User: The target is an SCP2 domain-containing protein from Actinomycetes.

Target sequence: MAKFGTVEVYEEMGKVLNDDDEWINKRGTKISYSMVFDYGEPVDKAFYTRFESGRVTDVHELDSRGEIEADFVIAGSADVWRGVLTNTIDPTVALTRGQLKVKGKMATLLKNMNAFKYVIEKMSQIPLD

Starting nanobody, numbered sequentially along the chain: QVQLVESGGGLVQAGGSLRLSCAASGIIFSMTTMAWYRQDPGKQRALVARISRLGFIHYDDSVKGRFTISRDNAKNTVHLQMNSLKPEDTAVYYCNAKDSSTGEAYWGQGTQVTVSS

Predicted structure:
């Protein structure tokens, strides 16, 4: 159980992925990136995650958006993020339509999009409050 | 009323060890991110180590490999094991708690750590 718009979502993501043998041993093995998930109003918060060969090793809420450099910053409104996390908005479509905006190497993100969609599918199975 | 009470600070020689403890009350400890910060005179508090409610841990680069943060949810305590201490580790150390669902943050009064050469 995780409260939407809080770091709990990403803490639960990390626990689910780290316990998922298919992710750790197969689908996620080449994912070694840091990512910031940036939420607009009314949440107005950003969350840092670090992946090391698929394993989530760091999760925390940022005190300020410039606090730490990450390989990717993905930003969107709270409504867009809710749609993505509940599987009502396709993340590839959201990127194409500019509902999610990315700072970082877009080619690298797109190359790994199947892995990131797997992560989102797993996150959509986390009960949200 | 939320209270964070630090203990375990003091004077130690370089190369020595200290174990800081922080006891929390008046919060739902299992729903918090706990951290240790340090403050040098005239500077803002700087993160030393953080441990999330589910056990994700981050260390400042200067202490990685020497310090270990841990938590005991049954006792509502967080600890910082400080090994291989250096004079540069001299500072006031603060316990910090942040409720993961509200974002409310709380601070202890601090404990002095002094490392002599």
């Amino acid at each position: 159980m995780a409260k939407f718009g809080t770091v709990e979502v990403y803490e639960e993501m990390g626990k689910v992925l780290n316990d998922d043998d298919e992710w750790i041993n197969k689908r996620g093995t080449k994912i070694s990136y840091s990512m910031v998930f940036d939420y607009g109003e009314p949440v107005d918060k950003a969350f840092y995650t670090r992946f090391e060969s698929g394993r989530v090793t760091d999760v925390h809420e940022l005190d300020s958006r410039g606090e730490i450099e990450a390989d990717f910053v993905i930003a969107g409104s709270a409504d867009v993020w809710r749609g993505v996390l509940t599987n009502t908005i396709d993340p590839t479509v959201a990127l194409t339509r500019g509902q999610l905006k990315v700072k970082g190497k877009m080619a690298t993100l797109l190359k790994n999009m199947n892995a990131f969609k797997y992560v989102i599918e797993k996150m959509s199975q986390i009960p949200l409050d | 009323q939320v209270q964070l009470v630090e203990s375990g600070g003091g004077l130690v020689q370089a190369g020595g060890s200290l174990r800081l403890s922080c006891a929390a009350s008046g919060i739902i400890f299992s729903m918090t991110t706990m951290a240790w910060y340090r403050q040098d005179p005239g500077k803002q508090r700087a993160l030393v180590a953080r441990i999330s409610r589910l056990g994700f841990i981050h260390y400042d680069d200067s202490v990685k490999g020497r310090f270990t943060i841990s938590r005991d949810n049954a006792k509502n305590t967080v600890h910082l094991q400080m090994n291989s201490l250096k004079p540069e580790d001299t500072a006031v150390y603060y316990c910090n708690a942040k409720d993961s669902s509200t974002g409310e943050a709380y601070w202890g009064q601090g404990t002095q750590v002094t490392v002599s050469s």

Advisor: Every structure and every effect on binding discussed here is predicted by computation rather than measured.

User: The first variant is L54P, in CDR2. The binder's L54 rests against target E11, E12 and K15. What happens?

Advisor: It underperforms the starting design in silico, so the start remains the reference. No reliable binding pose emerges. Proline probably gives up leucine's contact with the target helix and may also distort the loop.

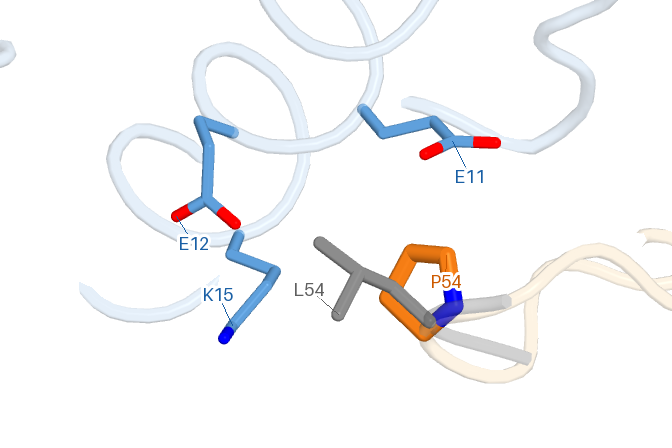
L54P near target E11, E12 and K15, with the old side chain gray, the new one orange and target residues blue. These views use one predicted model apiece and draw its polar contacts as dashes; the text goes by what most predictions agree on, which may be fewer bonds.

User: What about F56H with S101D? F56 lies against target E11, G14, V56 and V59, while S101, in CDR3, only grazes target K3, T6 and E8.

Advisor: The reference outperforms this pair in silico. The variant cannot be placed with confidence. Histidine may be too polar for the valine patch, and aspartate may repel target E8, but the two effects cannot be separated.

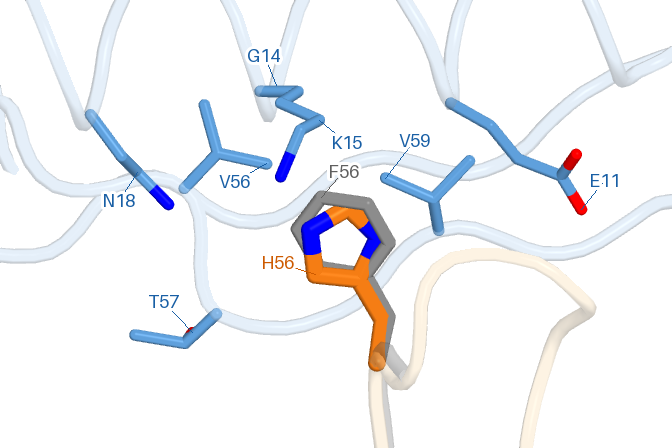
F56H overlaid on the reference pose, with target residues including E11, G14, V56 and V59.

User: Suppose that lightly engaged serine changes alone, as S101R?

Advisor: This variant outperforms the start in silico and becomes the reference. R101 lies against target K3 and E8 and forms salt bridges with E8 and D129. The binder's K98 also gains a hydrogen bond to the backbone of target E61. A long, positive side chain apparently reaches acidic groups that serine hardly engages.

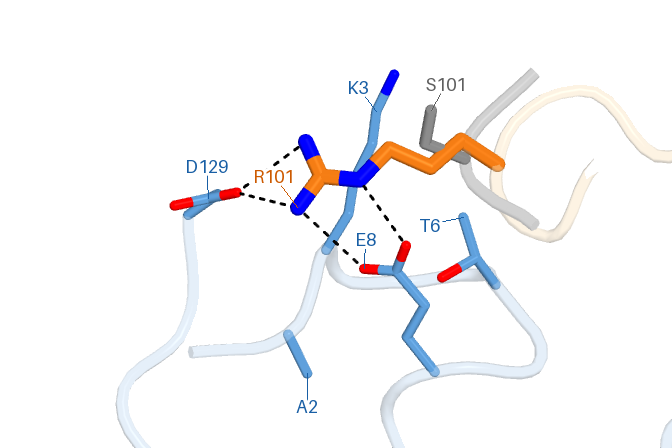
S101R with target K3, T6, E8 and D129.

User: Next come S52Y and K98S. S52 just brushes target E11 and V59. K98 contacts target E61, hydrogen-bonds to its backbone and forms a salt bridge with D63.

Advisor: In silico, the variant underperforms and is set aside. Y52 meets target V7, E11 and H60 and hydrogen-bonds to the E61 backbone, but S98 makes no lasting contact, and the pose shifts. Binder R50 trades target D58 and H60 for a salt bridge with D63, while binder R53 adds bonds to target E8 and E11. The new contacts seemingly do not repay the lost ones.

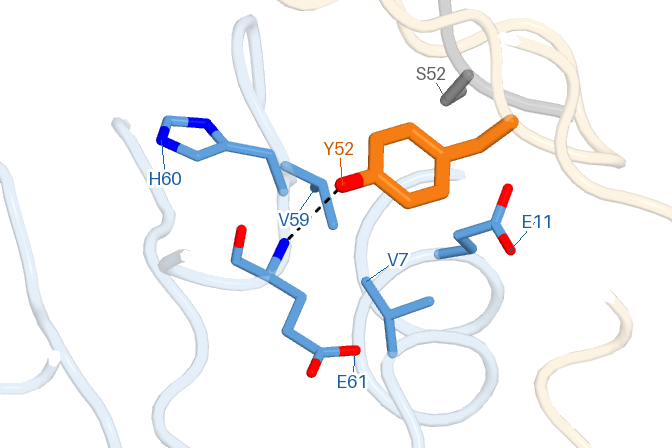
S52Y among target V7, E11, V59, H60 and E61.

User: How about S100N with R101E? S100 touches and hydrogen-bonds to target E8, and R101 has its salt bridges to target E8 and D129.

Advisor: It underperforms the reference by a wide margin in silico. There is no dependable pose to inspect. Reversing the charge at 101 plausibly turns attraction into repulsion, though the larger asparagine may contribute too.

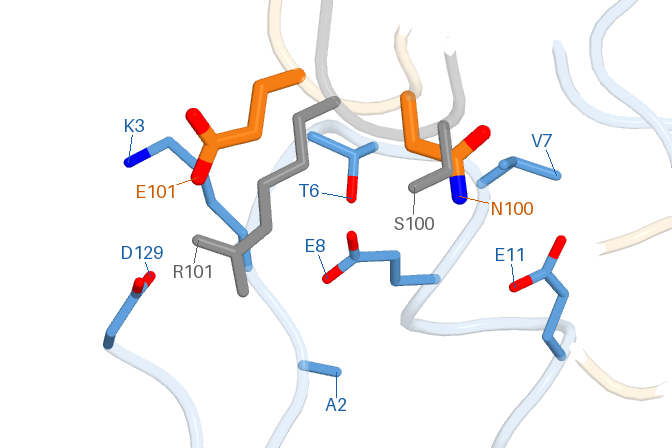
S100N and R101E near target K3, V7, E8, E11 and D129.

User: And R53E with S100I? R53 leans on target E8 and E11 and forms salt bridges with E11 and E12. S100 supplies its hydrogen bond to target E8.

Advisor: The reference far outperforms this variant in silico. Its placement is uncertain, but glutamate would face a cluster of like charges, and the isoleucine side chain cannot hydrogen-bond. Either could be responsible.

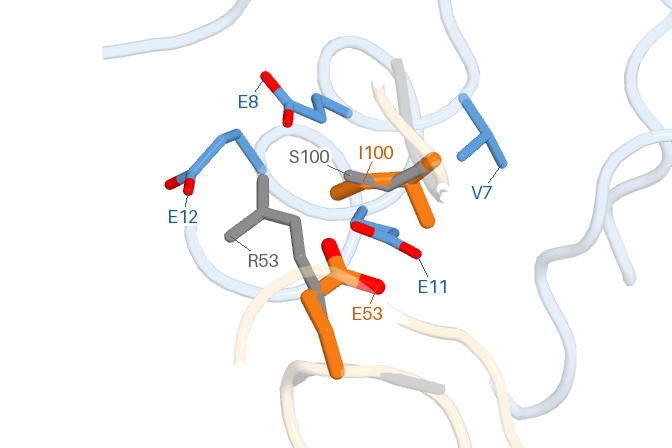
R53E and S100I overlaid on the reference pose, beside target V7, E8, E11 and E12.

User: What do R50L and K98R do together? R50 forms a salt bridge with target D58 and both touches and hydrogen-bonds to H60. K98 engages target E61 and D63.

Advisor: Together they underperform heavily in silico, and the reference stands. No convincing pose is found. Leucine cannot make either of R50's polar bonds, whereas K98R preserves the charge, so R50L is the likelier cause, although this pair alone cannot show it.

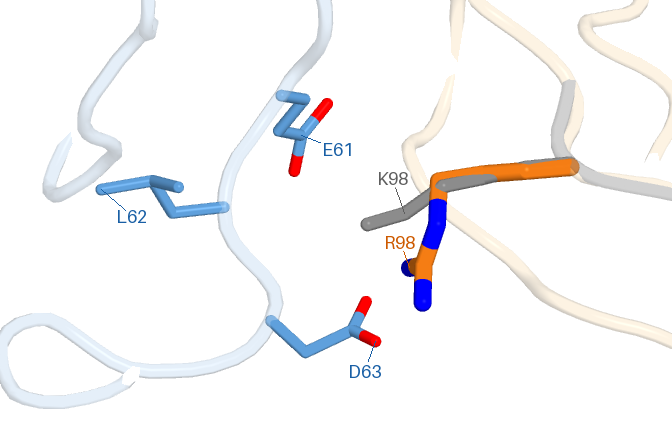
K98R overlaid on the reference pose, near target E61, L62 and D63.

User: Then what about K98R alone, replacing the same lysine beside target E61 and D63?

Advisor: It outperforms the reference in silico and is carried forward with S101R. R98 keeps the contact with target E61 and the salt bridge to D63, though not the backbone hydrogen bond. Arginine's broader charged group may suit this acidic spot, but no added contact explains the gain. The result also points to R50L as the trouble in the previous pair.

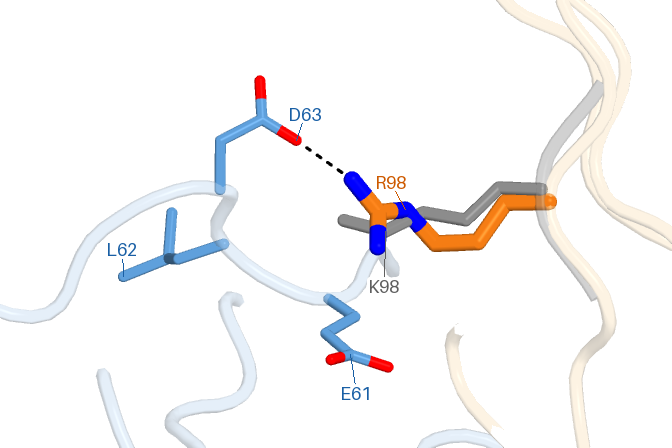
K98R beside target E61, L62 and D63.

User: Consider R50H with R53S. These arginines hold target D58 and H60, and target E8, E11 and E12, respectively.

Advisor: This variant greatly underperforms in silico and is dropped. Its binding pose is unresolved. Serine is short and histidine is mostly neutral, so charge pairing is probably lost at two acidic patches at once.

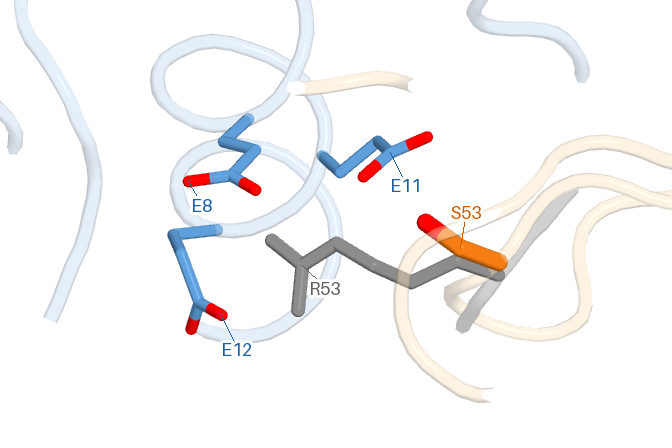
R53S overlaid on the reference pose, with target E8, E11 and E12.

User: In CDR1, what about I28T with M31K? I28 has no consistent contact with the target, and M31 only skims target E8.

Advisor: The pair outperforms the reference in silico, and both substitutions are kept. T28 still makes no consistent contact and K31 still only skims target E8, but binder R53 gains a salt bridge to that glutamate. Extra positive charge near the acidic helix may help, as may a more polar residue at 28. Neither substitution can be credited alone.

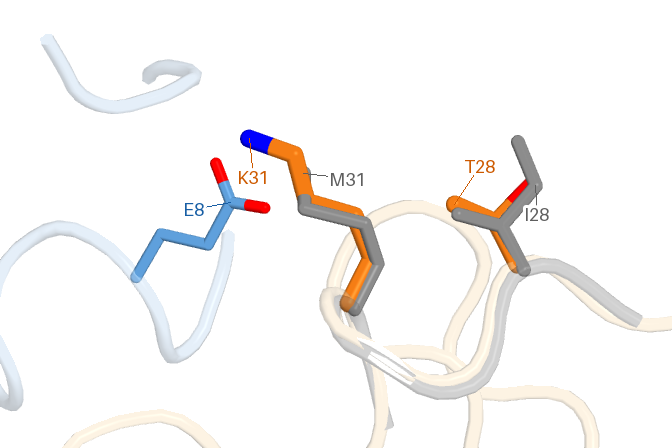
I28T and M31K, shown with target E8.

User: How does I57P fare? The binder's I57 makes only glancing contact with target T57.

Advisor: In silico it underperforms severely, so isoleucine stays. P57 makes the same glancing contact, and binder R98 no longer rests against target E61. That hardly explains so large a drop. Proline may strain the backbone between the binder's F56 and H58, both interface residues.

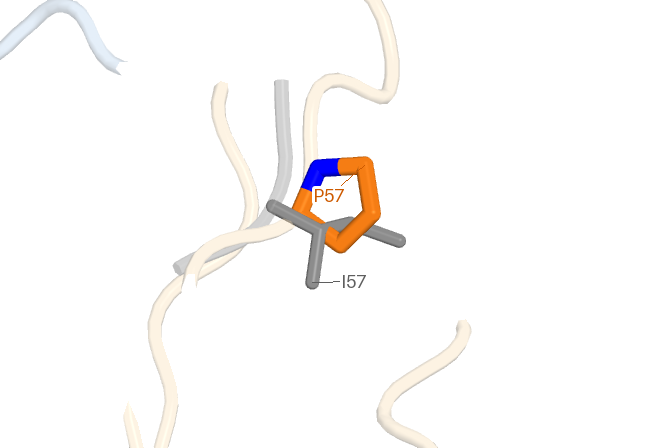
Close-up of I57P in the binder.

User: What of R53N with S100Y? R53 now forms salt bridges with target E8, E11 and E12, and S100 still hydrogen-bonds to target E8.

Advisor: The reference outperforms it by a long way in silico. The prediction settles on no clear pose. Asparagine lacks the charge for those salt bridges, and tyrosine may be too bulky for the space serine occupies.

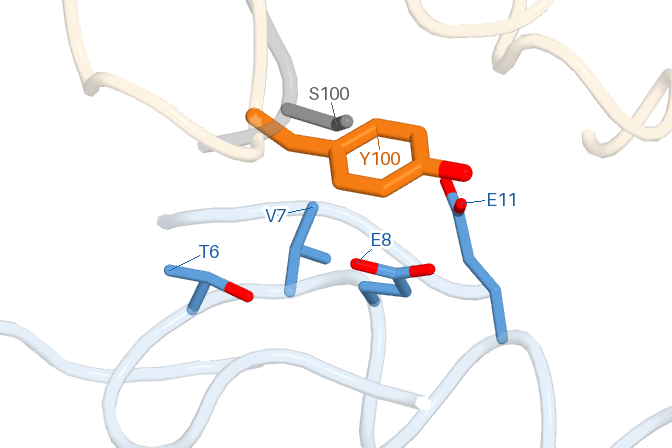
S100Y near target T6, V7, E8 and E11.

User: And R50L with I57Y? R50 bonds to target D58 and H60, while I57 barely reaches target T57.

Advisor: This combination underperforms sharply in silico, leaving the reference unchanged. It yields no trustworthy pose. That fits a need for arginine's charge and reach at 50, although tyrosine may carry its own cost.

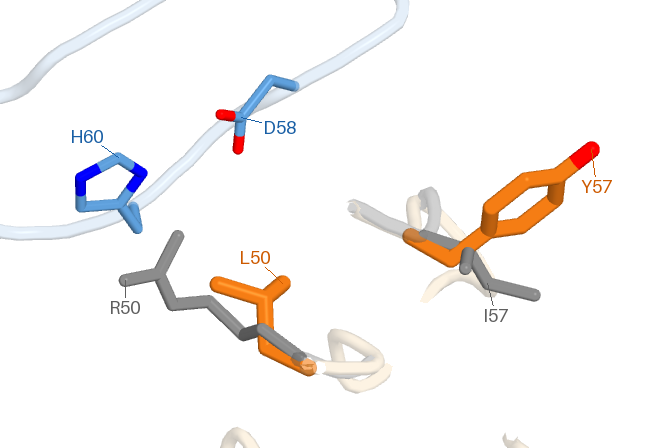
R50L and I57Y overlaid on the reference pose, with target D58 and H60.

User: What does S100R do alone, in place of the serine that hydrogen-bonds to target E8?

Advisor: It strongly underperforms in silico and is not kept. The binder has no well-defined placement. A positive charge beside a glutamate looks attractive, so the likely problem is too little room for arginine.

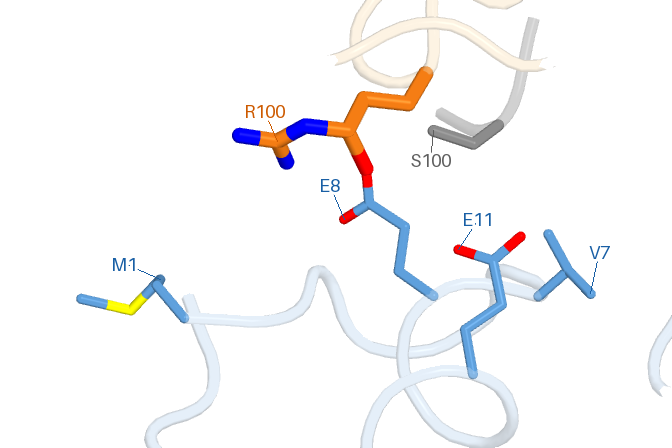
S100R with target M1, V7, E8 and E11.

User: Now G55D with S100T. G55 makes no stable target contact, and S100 sits against target E8 with its hydrogen bond.

Advisor: This variant outperforms the reference in silico and takes its place. T100 keeps both interactions with target E8 and adds contact with V7. D55 does not engage the target, and binder R53 loses its salt bridge to target E8 and its packing against E11. Threonine plausibly helps by retaining the hydroxyl while offering a methyl group to the valine, but its effect is not isolated from G55D.

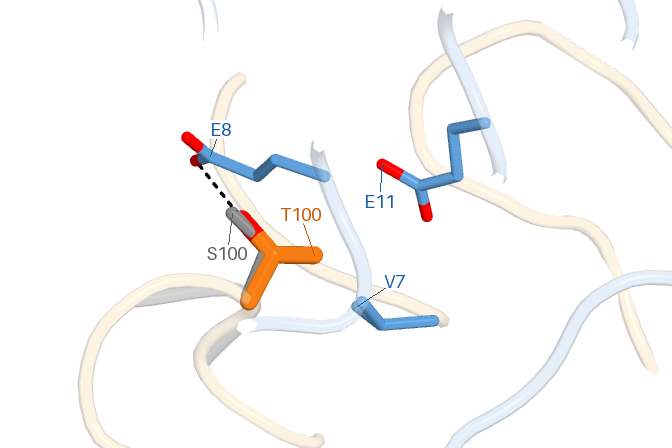
S100T beside target V7, E8 and E11.

User: What if T100S and R101S restore both serines? T100 contacts target V7 and E8, while R101 now lies against target K3 and E8, with a salt bridge to E8.

Advisor: The double reversion underperforms by a large margin in silico, so T100 and R101 stay. S100 hydrogen-bonds to target E11 instead, and S101 only brushes target K3, T6 and E8. Binder R53 regains its packing against target E11, but that apparently cannot offset the contacts lost around E8.

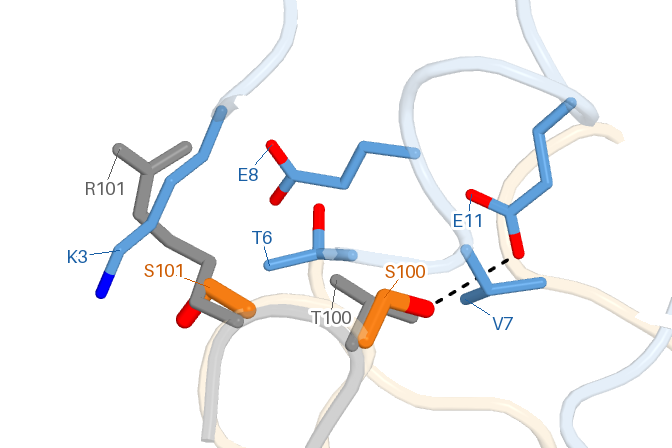
T100S and R101S with target K3, T6, V7, E8 and E11.

User: And T100K, replacing the threonine that touches target V7 and hydrogen-bonds to E8?

Advisor: The reference holds, far outperforming it in silico. No pose is reliable. As with arginine here, a long side chain probably does not fit, however suitable its charge.

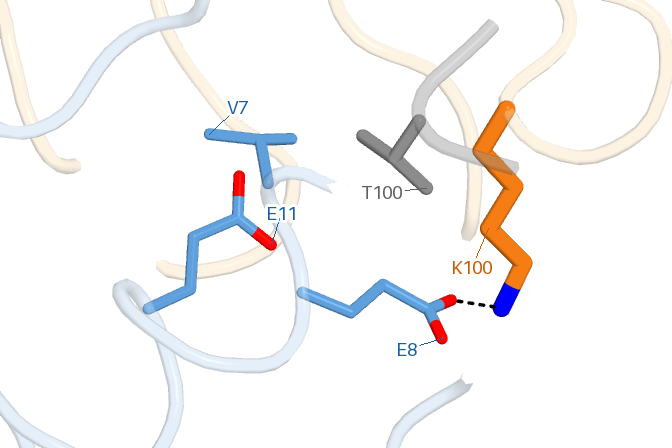
T100K near target V7, E8 and E11.

User: Which design is best overall, and what does this target want from a binder?

Advisor: The best carries I28T, M31K, G55D, K98R, S100T and S101R. It far outperforms the start in silico, and its interface is predicted with confidence.

Its sequence: QVQLVESGGGLVQAGGSLRLSCAASGITFSKTTMAWYRQDPGKQRALVARISRLDFIHYDDSVKGRFTISRDNAKNTVHLQMNSLKPEDTAVYYCNARDTRTGEAYWGQGTQVTVSS

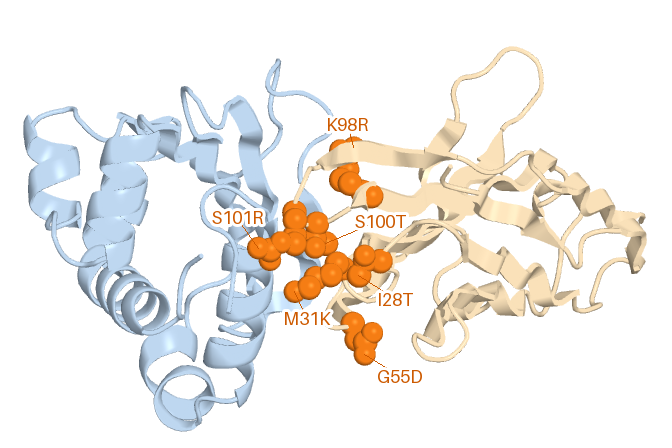
The whole final complex, with the target pale blue, the binder pale orange and side chains that differ from the start as orange spheres.

The predictions favor arginines that reach the target's acidic patches. Binder R53 pairs with target E11 and E12, and R101 with target E8, all on one helix. Binder R50 engages target D58 and H60 on a strand, and R98 pairs with target E61 and D63.

Between these charges, the favored design keeps hydrophobic side chains, with L54 against the target helix and F56 reaching target V56 and V59. Binder H58 touches target D58, and T102 makes a backbone hydrogen bond with target K45. Position 100 appears to need a small side chain with a hydroxyl, such as threonine, beside target V7 and E8.

The predictions argue against proline at 54 or 57 and long side chains at 100, even positive ones. They also disfavor losing the arginines at 50 and 53 or placing acidic residues at 53 or 101, though that evidence comes from paired substitutions. Positive charge seems to help only where the side chain has room to fit.